Side-chain replacements in a nanobody against Immunity protein 70

The surface that the nanobody covered on Immunity protein 70, from Microbacteriaceae, was made of helical segments and adjoining loops, with nonpolar side chains lying among serine, threonine and charged residues. All structures and binding effects described here were predicted by a model, and experiments might show otherwise.

Target sequence: MPSFRVGPISYTVGRADFLGSFFDTITVRLEDGSRGSRYPILASFYTAGELSSATAAIARDELRDVVDALSAFLPTDVVWDADDSTRRPPWGDEIAPSILTLADYHVTADGRRLHEVLDTALDASVRVQRPLRIA

Starting nanobody: QVKLEESGGGLVQAGGSLRLSCAASGRTSNILLMGWFRQTPGKERELVAAIIIKIGNTHYADSVKGRFTISRDNAKSTVYLQMNSLKPEDTAVYYCAAFLDGSSLAYWGPGTQVTVSS

Residues were numbered sequentially along each chain, not by an antibody scheme. At the start, the binder's L32 in CDR1 and I52 and I55 in CDR2 covered the target's P40 and I41. Binder residues L33, F37, L47, H59 and F99 lay along the helix bearing target A54, T55, I58 and D61, while CDR3 formed hydrogen bonds to target S44 and E50.

The first step combined L to P at position 33, F to N at position 99 and S to D at position 104. Computed binding went down sharply. The original residues had covered target T55 and its neighbours and supplied hydrogen bonds to target E50. The variant could not be placed reliably, and the loss could not be assigned to one replacement.

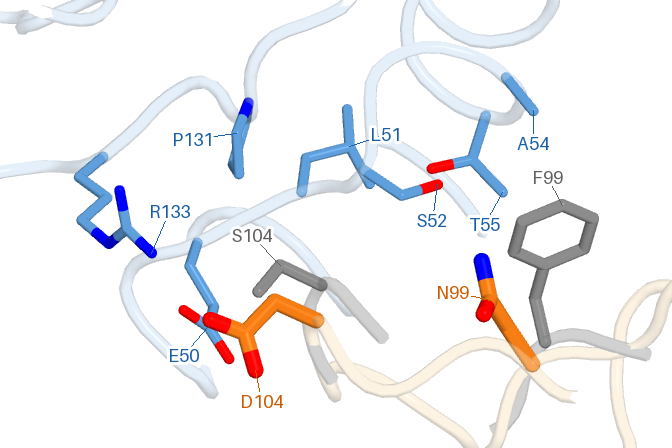
S to D at position 104 and F to N at position 99 are overlaid on the earlier pose near target E50, S52 and T55, with old side chains gray, new ones orange and target residues blue. Each close-up shows one of several predicted models, with close polar atoms joined by dashes; a bond that most other predictions lack is treated as absent in the text.

With H to W at position 59 and D to Q at position 101, predicted binding was essentially unchanged, and the starting design remained the running best. Tryptophan kept the histidine's contacts with target I58 and D61, including the hydrogen bond, and also reached A57. Glutamine lost the aspartate's hydrogen bond to target S44. The two effects may have been small or may have cancelled.

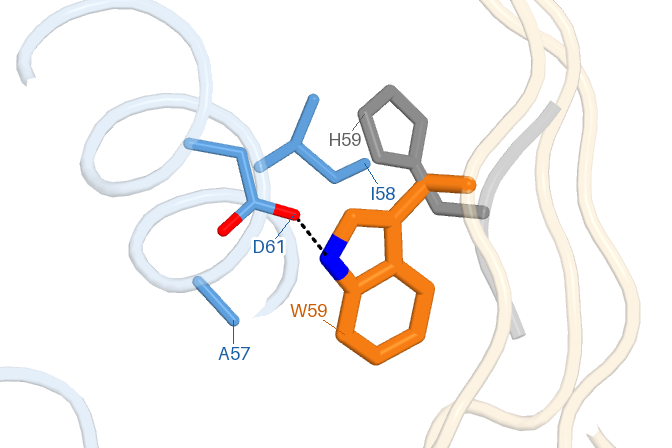
H to W at position 59 is shown with target A57, I58 and D61.

S to D at position 104, made alone, gave a large predicted loss. This CDR3 serine had hydrogen-bonded to target E50 and rested against S52 and P131. No dependable pose emerged for the variant, but in this arrangement of the loop an aspartate would plausibly have been repelled by the target glutamate.

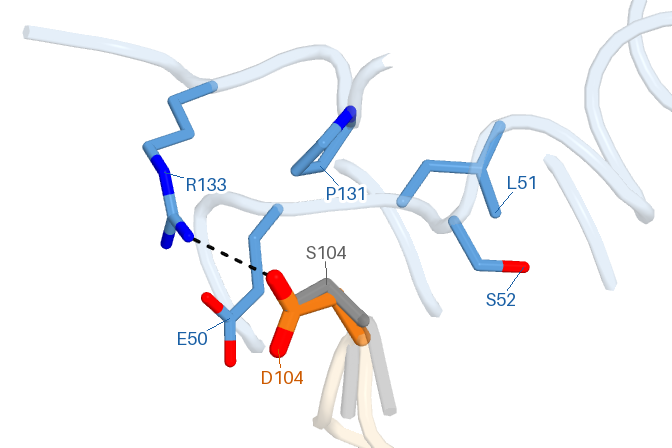
S to D at position 104 is shown with target E50, S52 and P131.

The next step paired L to R at position 32 with S to T at position 103, and predicted affinity decreased. The leucine had rested on target I41, whereas the serine had only grazed target E50 and S52. The new geometry was uncertain. A long, charged arginine may have suited the nonpolar site poorly, although its effect was not isolated.

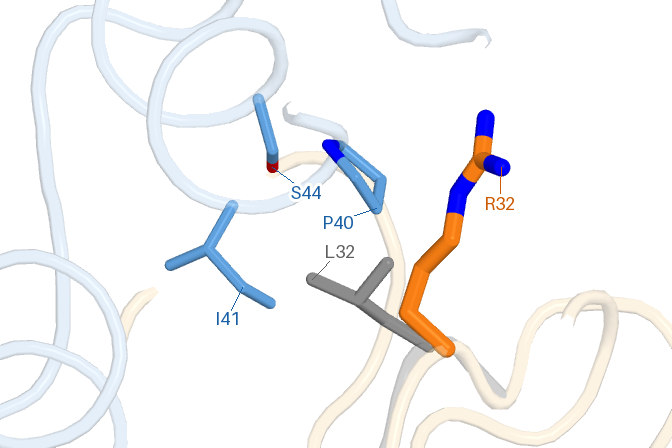
L to R at position 32 is overlaid on the earlier pose beside target P40, I41 and S44.

I to F at position 52 greatly reduced predicted binding. The isoleucine had fitted against target P40 and I41, and with phenylalanine the model found no convincing placement. Because both side chains are nonpolar, the size and shape of the ring were the likely difficulty.

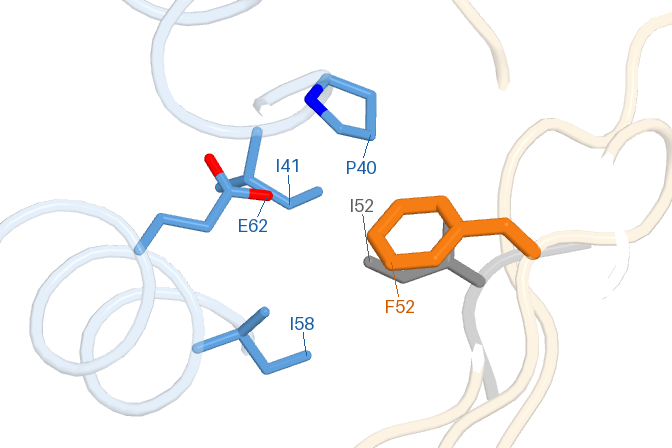
I to F at position 52 is shown with target P40, I41, I58 and E62.

A to R at position 50, G to L at position 102 and S to E at position 103 together produced a large predicted loss. The CDR2 alanine had lain at the edge of target I58, the glycine backbone had bonded to target S44, and the serine had been near target E50. Crowding or charge repulsion could have contributed, but there was no trustworthy structure to distinguish them.

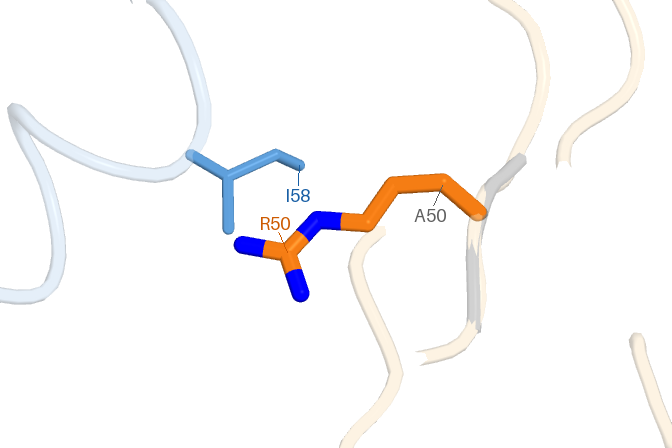
A to R at position 50 is overlaid on the earlier pose next to target I58.

After L to V at position 32, computed binding went up, and this variant became the running best. The shorter side chain met target P40 instead of I41. Elsewhere, binder A50 settled against target I58, binder I55 moved from target P40 to R38, and binder G102 gained a backbone-to-backbone hydrogen bond with target S52, while binder D101 lost its bond to target S44. The smaller residue appeared to let neighbouring loops seat more favorably.

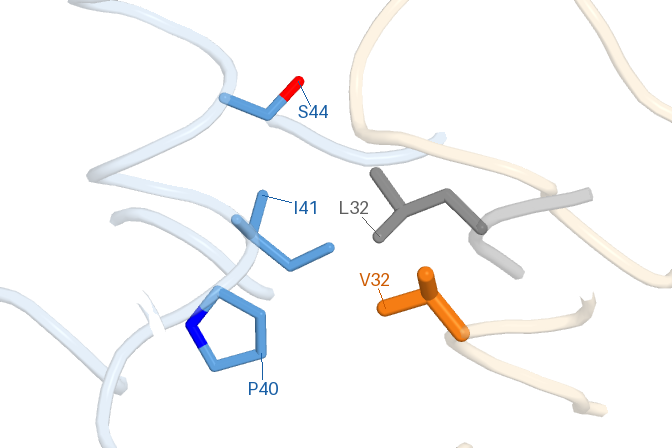
L to V at position 32 is shown with target P40, I41 and S44.

On that background, F to N at position 99 decreased predicted affinity steeply. The CDR3 phenylalanine had covered target A54 and T55, and the variant had no well-defined binding mode. A small polar amide probably left that part of the helix without enough nonpolar cover in this design.

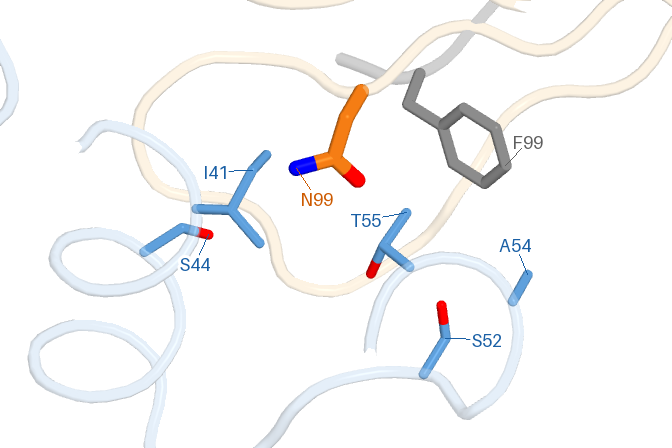
F to N at position 99 is shown with target I41, A54 and T55.

Three adjacent CDR3 replacements followed: S to V at position 103, S to D at position 104 and L to F at position 105. They brought a large predicted gain and were all carried forward. The pose shifted, and binder V103 lay along target E50, L51 and S52, with backbone hydrogen bonds to S52 and T55. Binder F105 covered target T55 and I58, whereas the leucine had made no lasting contact. Binder F99 exchanged target A54 for I41, and binder G102 lost its bonds to target S52.

Binder D104 hydrogen-bonded to target S52, which the serine in the preceding design had only brushed. The same aspartate had been very costly in the starting design, so its effect seemed to depend on its surroundings, perhaps because it now engaged a hydroxyl and avoided target E50. The individual shares of the gain were not resolved.

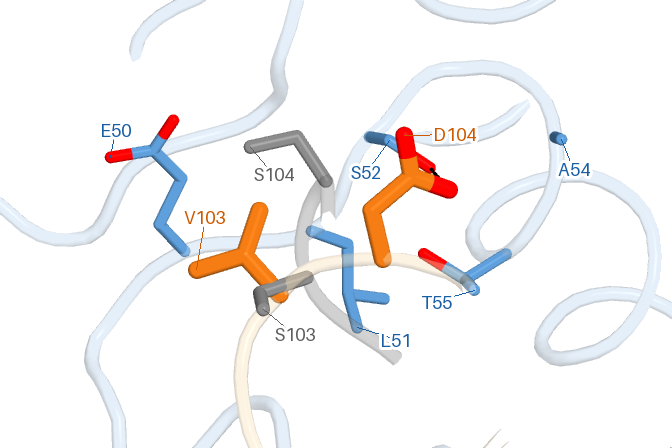
S to V at position 103 and S to D at position 104 are shown with target E50, L51, S52 and T55.

I to M at position 52 with G to S at position 102 reduced predicted binding severely. Methionine retained target P40 and also reached E62, and serine preserved the backbone bond to target S44. Packing was lost between binder A50 and target I58 and between binder V103 and target S52, but these modest changes did not explain so large an effect.

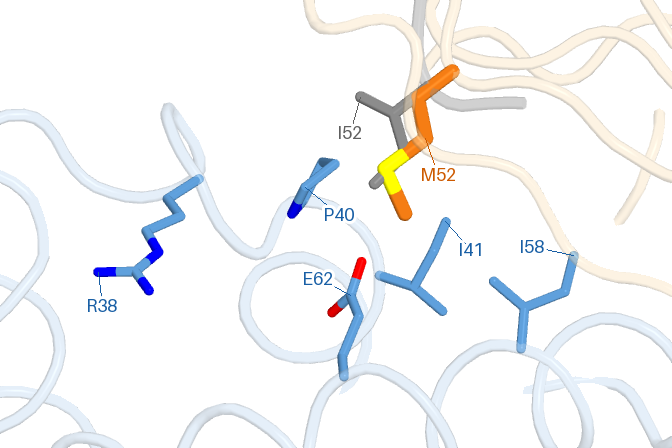
I to M at position 52 is shown with target P40, I41 and E62.

A step within CDR2 made I to V at position 55, T to Y at position 58 and H to F at position 59. Computed binding went far down. The isoleucine had leaned on target R38, the threonine had scarcely reached target D61, and the histidine had contacted target A57, I58 and D61. Phenylalanine cannot supply the histidine's hydrogen bond to D61, which was one possible cause, though the variant's position was unresolved.

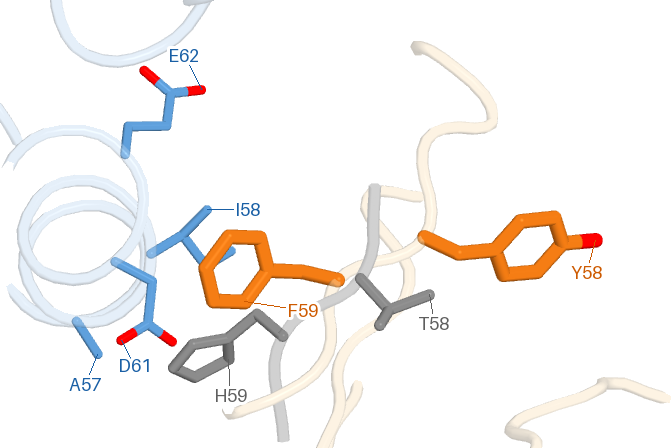
H to F at position 59 and T to Y at position 58 are shown with target A57, I58 and D61.

V to I at position 32, I to M at position 55 and D to Y at position 104 led to a large predicted loss. The former residues had engaged target P40, R38 and S52, respectively, and no reliable new contacts could be read. Added bulk at position 32 or loss of the aspartate's hydrogen bond might have been responsible.

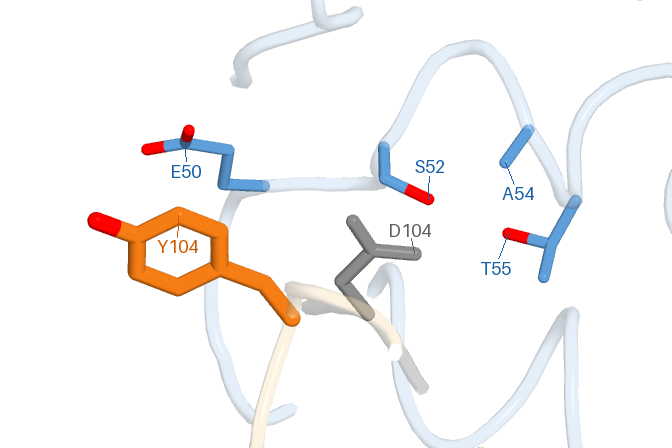
D to Y at position 104 is shown with target E50, S52, A54 and T55.

When H to L at position 59 was combined with G to Q at position 102, predicted affinity decreased greatly. The complex was too uncertain to interpret directly. Leucine's side chain could not hydrogen-bond to target D61, and glutamine may have constrained the loop where glycine had bonded to target S44.

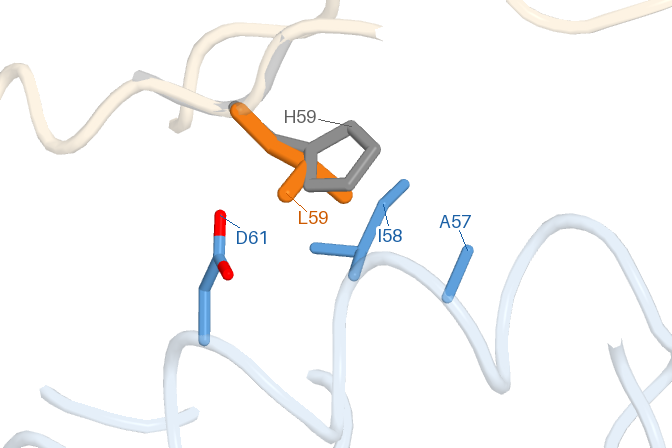
H to L at position 59 is overlaid on the earlier pose beside target A57, I58 and D61.

N to R at position 57 left predicted binding about the same and was not retained. This CDR2 asparagine had made only marginal contact with target D65. Arginine lay against target Y39 and hydrogen-bonded to the backbone of target R38, but the closeness of the two positive charges may have offset those additions.

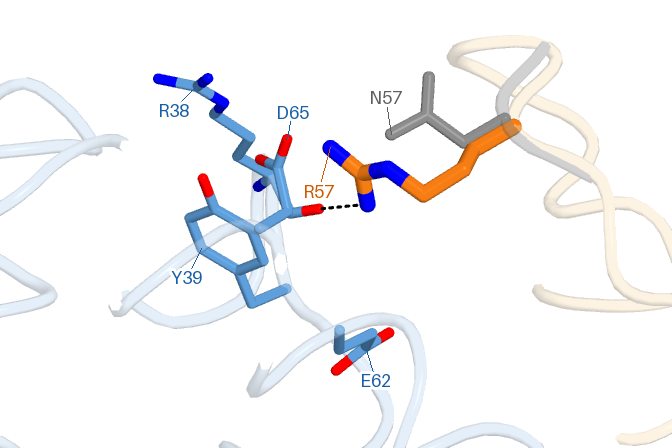
N to R at position 57 is shown with target R38, Y39 and D65.

L to V at position 33 together with F to N at position 99 improved predicted binding, giving a new running best. Valine only skimmed target I41 and I58, where leucine had been in full contact. Asparagine traded the ring's packing against target I41 and T55 for a hydrogen bond to T55. Binder L47 gained target A54, binder V103 added a backbone bond to target S52 while leaving L51, and the bond to target S44 passed from binder G102 to D101. Binder V32 no longer rested on target P40.

The same asparagine had earlier caused a large predicted loss. It may have become acceptable because binder F105 now covered the helix, or because the smaller V33 allowed an adjustment; no variant separated these explanations.

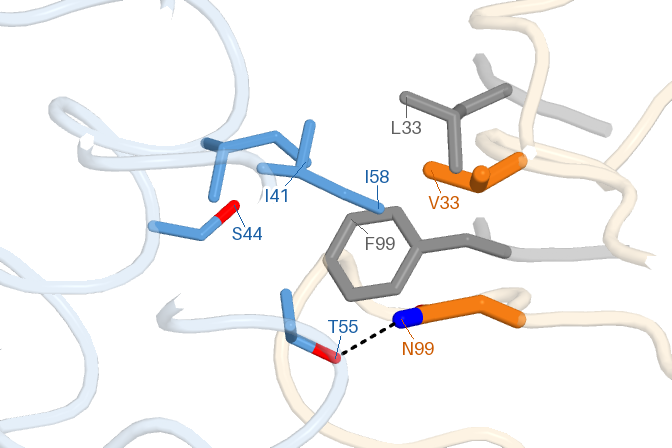
F to N at position 99 and L to V at position 33 are shown with target I41, T55 and I58.

This design was the best overall, carrying V32, V33, N99, V103, D104 and F105. It showed a large predicted gain over the start, and its interface was modelled with confidence.

Final nanobody: QVKLEESGGGLVQAGGSLRLSCAASGRTSNIVVMGWFRQTPGKERELVAAIIIKIGNTHYADSVKGRFTISRDNAKSTVYLQMNSLKPEDTAVYYCAANLDGVDFAYWGPGTQVTVSS

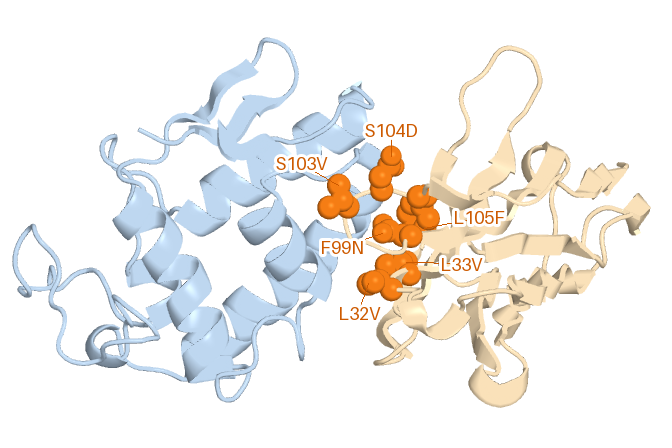
The whole final complex is shown with the target pale blue, the binder pale orange and the side chains that differ from the start as orange spheres.

Overall, the predictions favored nonpolar cover over target A54 and I58, supplied by binder F37, L47, A50 and F105, with isoleucine at binder position 52 against target P40 and a compact valine at position 32. Position 59 appeared to need a ring able to hydrogen-bond to target D61, such as histidine or tryptophan. In CDR3, the favored arrangement had binder V103 lying against target E50 and pairing its backbone with S52, while binder D104, N99 and D101 bonded to target S52, T55 and S44, respectively.

The predictions disfavored phenylalanine at binder position 52. Methionine there, arginine at 32 or 50, purely nonpolar residues at 59 and replacements of G102 also accompanied predicted losses, though only in combinations. Aspartate at 104 and asparagine at 99 were strongly disfavored as lone replacements in the earlier designs, and featured in predicted gains only when binder V103 and F105 were also present.